Biochemist: The target is a bacterial XRE family transcriptional regulator: MIKMVSVVPQPETVKTLREKMGMTETALGAVMGYELRAWQRKEAISDDLSQYNKTSLRPGEYNMLMLIAGVHPDYRLNRAFSPDDMVKDPATAEDVRRLRLALGLKHAEIAALFGYKPASWQTKEKAAQRGVKLKTGEFNFLLLLAGEHPSLQLVEKAK

The starting minibinder is: SEEFEERKRRIAAELEEKAKSLSAEELLAIILAFDAKYQEMKLFSEAKGGTLTEEEKNAPDLTPAMHRVVVRQYKRVVAQ

Co-folded model of the target and the binder:
């Protein structure tokens, strides 16, 4: 049903996909909701396994990146991506809850898919909590999965 | 260990030679598949206390160095 790739990519993969798209670090960072230095950390290469968790994109962000780059194994976009297609409005707690319910997922299920603990996901659905509920890439991918993205649609690839 | 490092170097050399025969599309597919395998091993390690065994460390497709071998060849092919 949901064919999300629940993977945190290595920084070299992120860099390779950006270069494939012909985008600068500044431009792709802006698309994904990051300032330049924050984005550069997503591409920072290390031989140390412990670096894998410190700077990497989360699975939801990576799925959005793979869609933008045209390399997602299960989906393509219904038309060519433009940077202006990204929803930049922050996800509200109500958005996160509603989209999860639209997908028919329990907290633990969506948390596992997006690389969070269940309690962390539950917190994202609480209106009283401060902070960003989802990263830009995560929110855009969740909107696409639910069929609610304002500009783009997911199309499943043939097997 | 020195045995692990020698194995790593040998496997990297074999992968580099094999990669010369692959298309950009095949190389990219390997790059993406590597992350999935790497993530599986990392989650397994964390579940059992965060320490990789010698056998797990010796897996030929788990090190960032092996990933970089494929990435270097991919970049070479797409620059042509």
């Amino acid at each position: 049903m949901i064919k999300m790739v629940s993977v945190v990519p290595q920084p070299e993969t992120v860099k390779t996909l950006r270069e494939k798209m012909g985008m600068t670090e500044t431009a792709l960072g802006a698309v994904m909701g990051y300032e330049l230095r924050a984005w550069q950390r997503k591409e920072a290469i290390s031989d140390d396994l412990s670096q894998y968790n410190k700077t990497s994109l989360r699975p939801g962000e990576y799925n959005m990146l793979m869609l933008i780059a045209g390399v997602h194994p299960d989906y393509r976009l219904n038309r060519a991506f433009s940077p202006d297609d990204m929803v930049k409005d922050p996800a509200t707690a109500e958005d996160v809850r509603r989209l999860r319910l639209a997908l028919g997922l329990k907290h633990a299920e969506i948390a596992a898919l997006f690389g969070y603990k269940p309690a962390s996901w539950q917190t994202k659905e609480k209106a009283a909590q401060r902070g960003v509920k989802l990263k830009t890439g995560e929110f855009n991918f969740l909107l696409l999965l639910a069929g609610e993205h304002p500009s783009l649609q997911l199309v499943e690839k043939a097997k | 260990s020195e045995e692990f490092e020698e194995r790593k170097r040998r496997i990297a050399a074999e992968l580099e030679e094999k990669a010369k025969s692959l298309s950009a599309e095949e190389l990219l597919a390997i790059i993406l598949a590597f992350d999935a395998k790497y993530q599986e091993m990392k989650l397994f390690s964390e579940a059992k206390g965060g320490t990789l065994t010698e056998e797990e460390k010796n897996a030929p497709d788990l090190t960032p160095a092996m990933h970089r071998v494929v990435v270097r060849q991919y970049k070479r092919v797409v620059a042509q």

Structural biologist: All structures and binding outcomes here are computed predictions, not assay measurements.

Biochemist: The first trial substitutes S to A at binder position 45, in helix 2, where serine has no lasting target contact. Is this a worse binder than the start?

Structural biologist: No, predicted binding is about the same. Alanine makes no lasting contact either, which probably explains it. The start remains the parent sequence.

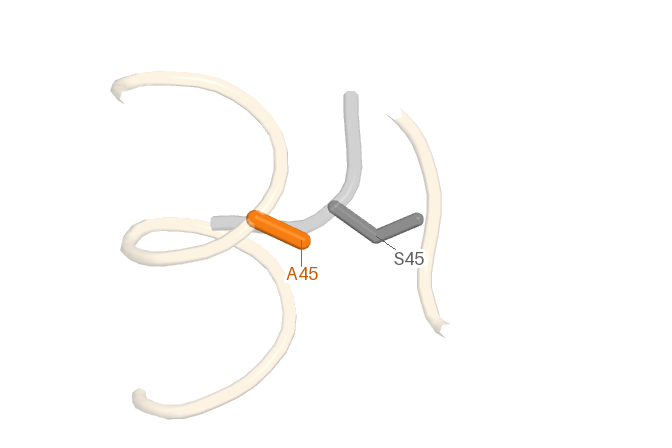
S to A at position 45, old side chain gray and new orange, with no target residue (blue in other close-ups) near enough to draw. These views use one predicted model apiece and draw its polar contacts as dashes; the text counts only contacts that most of the models share.

Biochemist: Next, in helix 3, come H to F at position 67 and K to V at position 75. H67 touches target Q10 and E12 and hydrogen-bonds to T13; K75 forms salt bridges with target E12 and E19, near K15. Could these boost affinity?

Structural biologist: No, predicted binding falls sharply, and the parent sequence stays. No reliable pose emerges. Losing polar partners may be responsible, but neither substitution can be singled out.

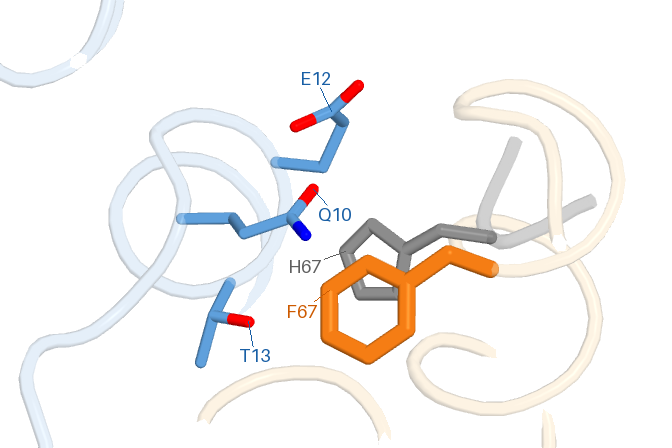
H to F at position 67, with target Q10, E12 and T13.

Biochemist: I'm tempted to skip K to Y at position 42, where the helix 2 lysine rests against target N53. Would I miss a better binder?

Structural biologist: No, drop it here; predicted binding declines. The binder's placement is too uncertain for contacts to explain why.

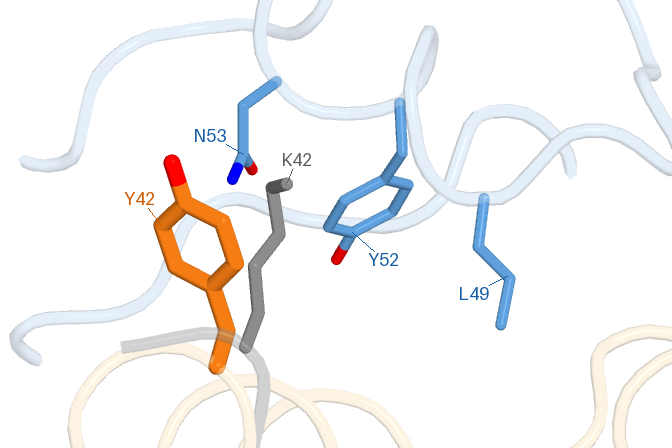
K to Y at position 42, with target L49, Y52 and N53.

Biochemist: Binder Q39, in helix 2, touches target V7. After Q to Y at position 39, does the binder attach better?

Structural biologist: Yes, it is predicted to, and this becomes the parent sequence. Tyrosine lies along target S6, V7 and V8, so its ring probably covers more of that loop.

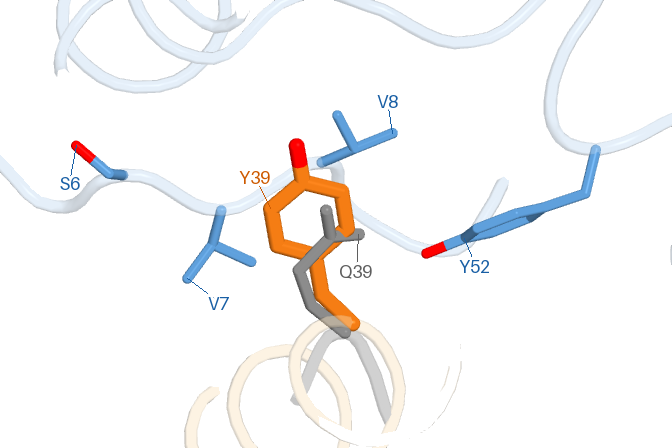
Q to Y at position 39, with target S6, V7, V8 and Y52.

Biochemist: Binder V78, in helix 3, has no consistent target contact. Is binding worse after V to L at position 78?

Structural biologist: Yes, modelled binding is worse, so valine stays. Leucine reaches target K20, while binder L28 loses that contact and binder L32 and D35 change partners. The rearrangement may cost more than the new contact gives.

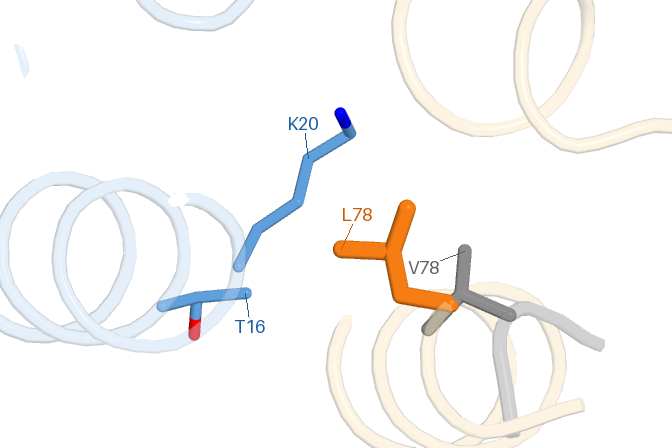
V to L at position 78, with target T16 and K20 and the old binder laid onto the new pose.

Biochemist: Binder P64, in helix 3, only grazes target Q10. Could P to K at position 64 strengthen binding?

Structural biologist: Yes, predicted binding improves, and K64 joins the parent sequence. Lysine hydrogen-bonds to target Q10 and the S46 backbone and forms a salt bridge with E12. Its long, charged side chain plausibly suits this polar patch, though some helix 2 contacts are lost.

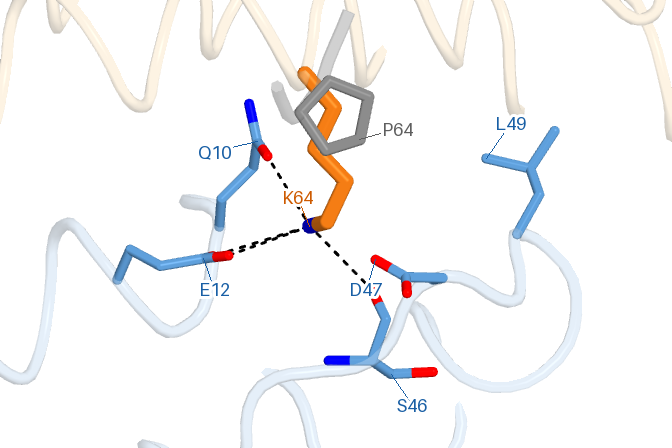
P to K at position 64, with target Q10, E12, S46 and D47.

Biochemist: Binder Y39 now contacts target V7, V8 and Y52. Would I miss a better binder by dropping Y to L at position 39?

Structural biologist: No, drop it; computed binding is far worse. There is no dependable pose, but I suspect leucine cannot replace the ring's broad surface.

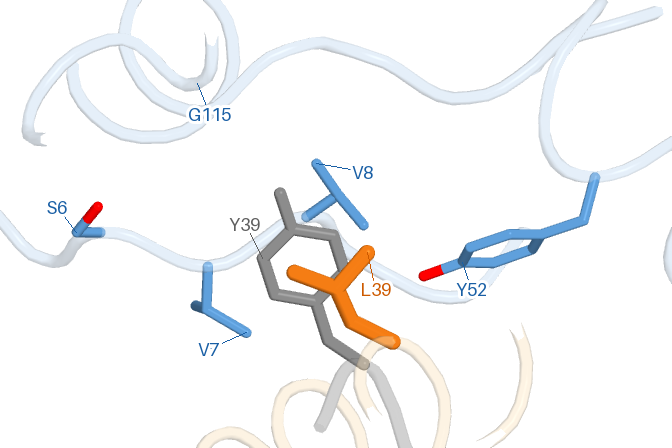
Y to L at position 39, with target S6, V7, V8 and Y52.

Biochemist: In helix 2, take E to Y at position 25 with L to D at position 32. E25 has no stable target contact; L32 sits against target Y62, M66 and P73. Does the binder attach better?

Structural biologist: No, it is predicted to attach far less well, so neither is kept. The pose is uncertain. A charge beside that largely nonpolar patch could be costly, though the tyrosine may also contribute.

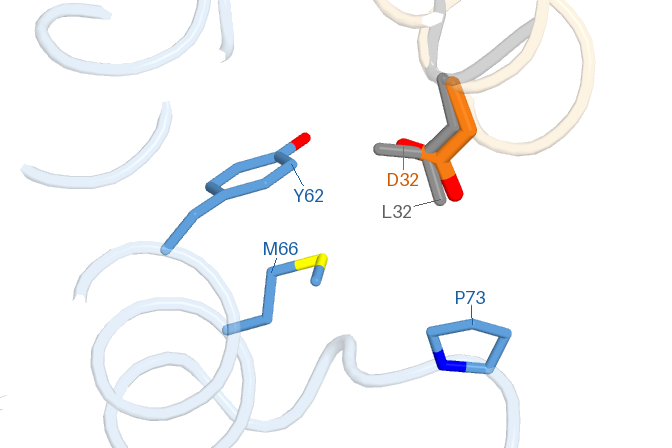
L to D at position 32, laid onto the earlier design's pose, with target Y62, M66 and P73.

Biochemist: Binder L28, in helix 2, touches target V71. Does L to F at position 28 make a worse binder than the parent sequence?

Structural biologist: No, predicted binding is far better, and F28 is carried forward. The ring contacts target T13, L17, M66 and V71, probably filling a mostly hydrophobic hollow more fully. Binder D35 also gains a hydrogen bond to target Y62, while binder K75 loses its salt bridge to target E19.

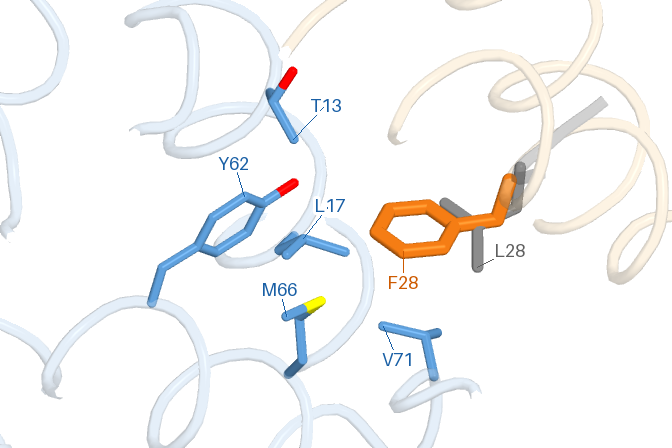
L to F at position 28, with target T13, L17, M66 and V71.

Biochemist: Binder D35, in helix 2, touches target P9 and hydrogen-bonds to T13, Y62 and Q10, including its backbone. Could D to S at position 35 raise affinity?

Structural biologist: No, expected affinity drops steeply, so aspartate stays. The binder sits differently, with serine against target Y52. Serine is probably too short to sustain that network, and it lacks the charge.

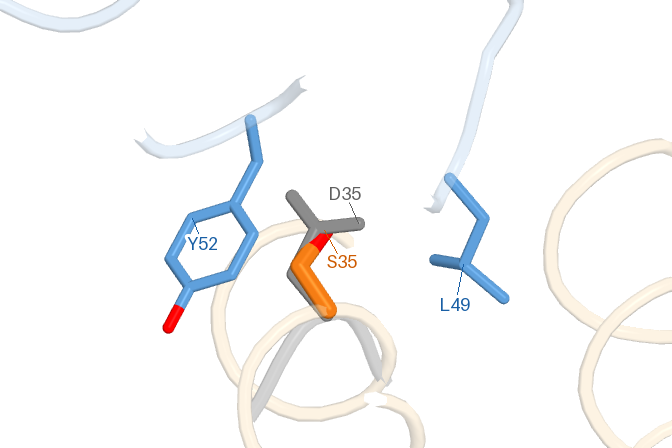
D to S at position 35, with target L49 and Y52 and the old binder laid onto the new pose.

Biochemist: Next are F to T at position 28 and E to S at position 46. F28 occupies that hollow; E46, also in helix 2, brushes target N53. Would skipping them mean missing a better binder?

Structural biologist: No, skip them; predicted binding declines. Threonine retains only target V71, serine has no lasting contact, and binder L32 loses packing. Removing the ring is the likelier cause, though it isn't isolated.

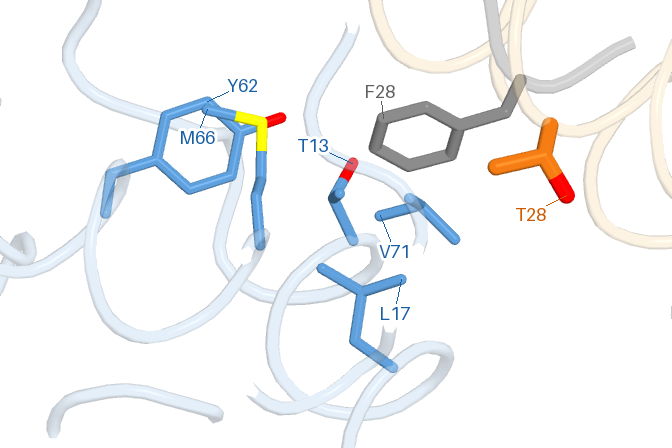
F to T at position 28, with target T13, L17, M66 and V71.

Biochemist: Binder H67 leans on target Q10 and hydrogen-bonds to T13. Can you say whether H to N at position 67 improves attachment?

Structural biologist: It doesn't; modelled attachment is much weaker, and histidine stays. Asparagine hardly reaches target Q10 and lacks the T13 bond, while binder D35 loses its packing against Q10. Histidine may help organize this patch.

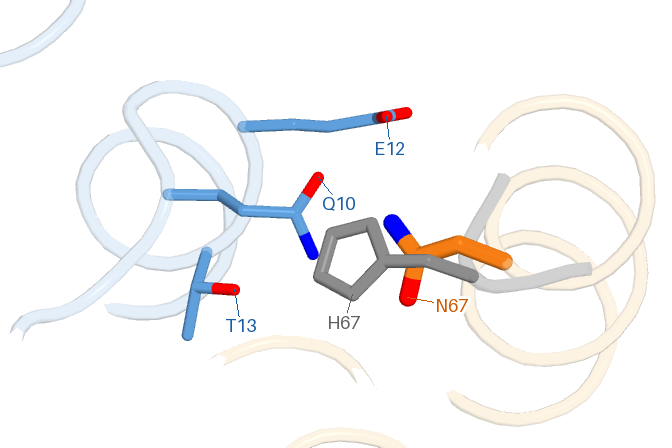
H to N at position 67, with target Q10, E12 and T13.

Biochemist: Now L to N at position 32 comes with K to Y at position 42. L32 contacts target V5, V7, Y62, M66 and P73; K42 touches target N53. Is this binder worse?

Structural biologist: No, it is predicted to bind better, and both enter the parent sequence. N32 hydrogen-bonds to target Y62, which binder D35 releases, and Y42 lies against target L49, Y52 and N53. Either could help. Y42 alone fares worse in the starting sequence, so its effect may depend on the other substitutions.

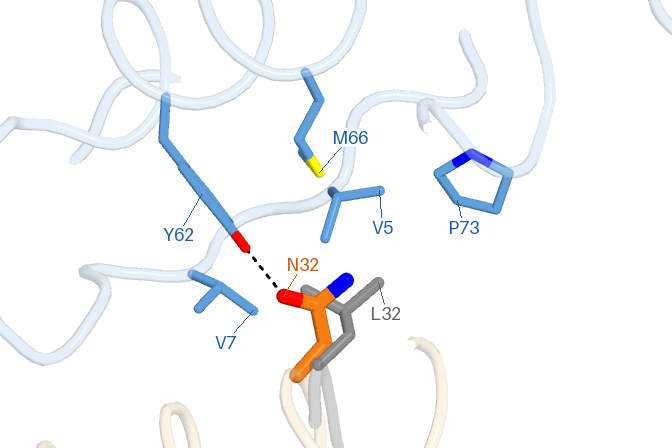
L to N at position 32, with target V5, V7, Y62, M66 and P73.

Biochemist: Binder D35 still bonds to target Q10 and T13, and binder Y39 touches target V8 and Y52. Could D to N at position 35 with Y to D at position 39 boost binding?

Structural biologist: No, computed binding is far weaker, and neither is kept. The pose changes, with N35 against target L49 and D39 just brushing target K54. Losing the carboxylate at 35, the ring at 39, or both could explain it.

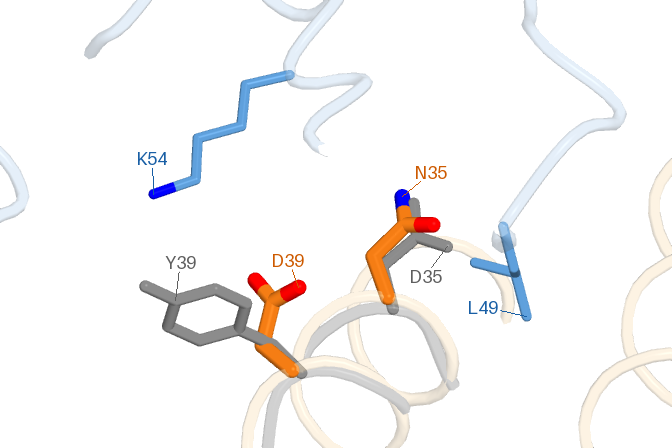
D to N at position 35 and Y to D at position 39, with target L49 and K54 and the old binder laid onto the new pose.

Biochemist: I'm tempted to omit D to T at position 35 with V to R at position 71. D35 holds those same bonds; binder V71, in helix 3, touches target E12. Would I miss an improvement?

Structural biologist: No, omit them; predicted binding declines greatly. In an altered pose, T35 hydrogen-bonds to target Q10, while R71 bonds to target Q10 and Y52 and pairs with E12. These apparently cannot replace the original arrangement, which either substitution might disrupt.

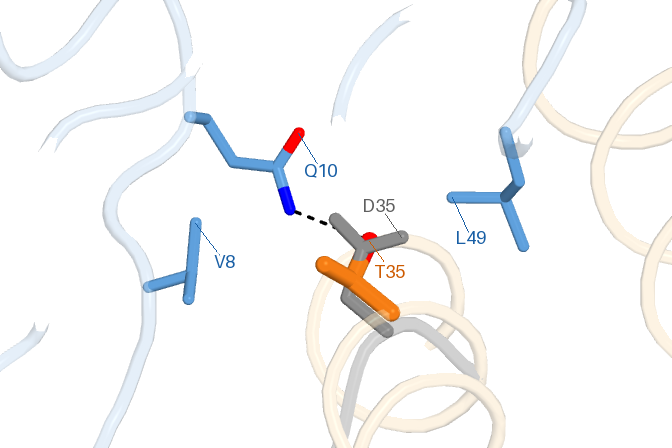
D to T at position 35, with target V8, Q10 and L49 and the old binder laid onto the new pose.

Biochemist: Consider K to R at position 64 with H to S at position 67. K64 hydrogen-bonds to target Q10 and the S46 backbone, and H67 to target T13. Does the binder attach better?

Structural biologist: No, predicted attachment is about as before, so the parent sequence stands. Serine scarcely meets target Q10, but R64 makes a salt bridge and backbone hydrogen bond with target D47, and binder R68 pairs with target E12. Those gains may offset losing histidine.

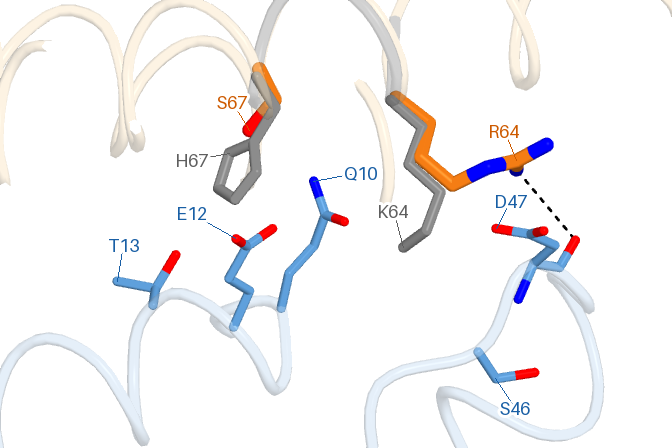
K to R at position 64 and H to S at position 67, with target Q10, E12, T13, S46 and D47.

Biochemist: Binder Y39 rests on target V8 and Y52. Is binding worse after Y to F at position 39?

Structural biologist: No, predicted binding is about the same, and tyrosine stays. Phenylalanine keeps both contacts, although binder Y42 loses target N53. The ring seems to matter more than the hydroxyl.

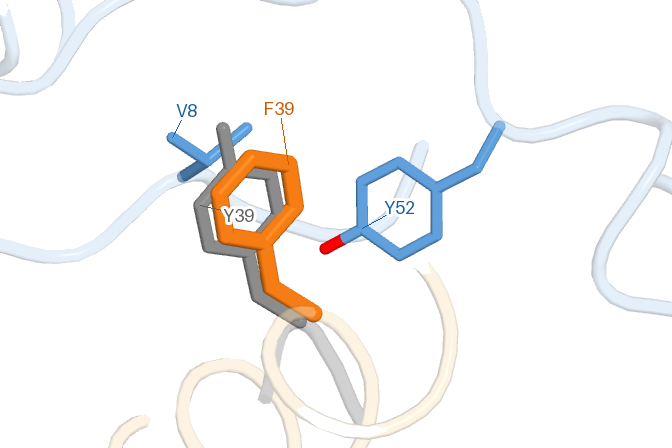
Y to F at position 39, with target V8 and Y52.

Biochemist: Which design comes out best overall?

Structural biologist: The one carrying F28, N32, Y39, Y42 and K64, predicted to bind far better than the start, with a confidently modelled interface: SEEFEERKRRIAAELEEKAKSLSAEELFAIINAFDAKYYEMYLFSEAKGGTLTEEEKNAPDLTKAMHRVVVRQYKRVVAQ

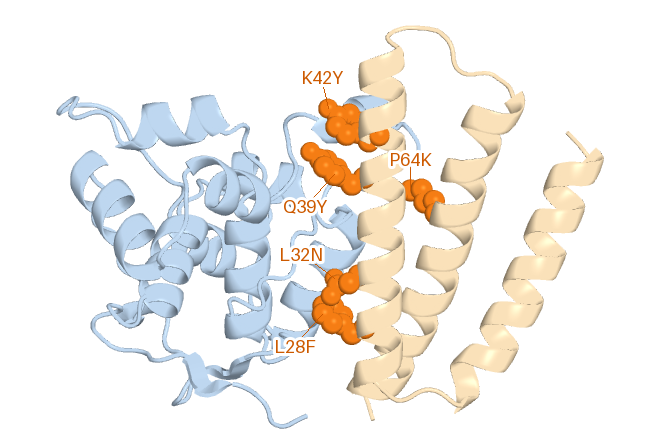
The final complex, target pale blue and binder pale orange, with side chains that differ from the start as orange spheres.

Biochemist: So what does this target want from a binder?

Structural biologist: On helix 2, the predictions favor aspartate at 35, bonded to target Q10 and T13, flanked by aromatic rings. Binder F28 covers target L17, M66 and V71, and tyrosine or phenylalanine at 39 meets target V8 and Y52. Binder Y38, never varied, shares target L49 and Y52 with binder Y42, whose benefit appears only in combination with N32.

On helix 3, they favor a long, positive side chain at 64 near target S46 and D47, and histidine at 67, though serine is tolerated alongside arginine at 64.

They argue against losing the ring at 39, enlarging 78 to leucine, or putting asparagine at 67, and every variant replacing D35 shifts the pose. Threonine at 28 and aspartate at 32 also look unfavorable, although that evidence comes only from paired substitutions.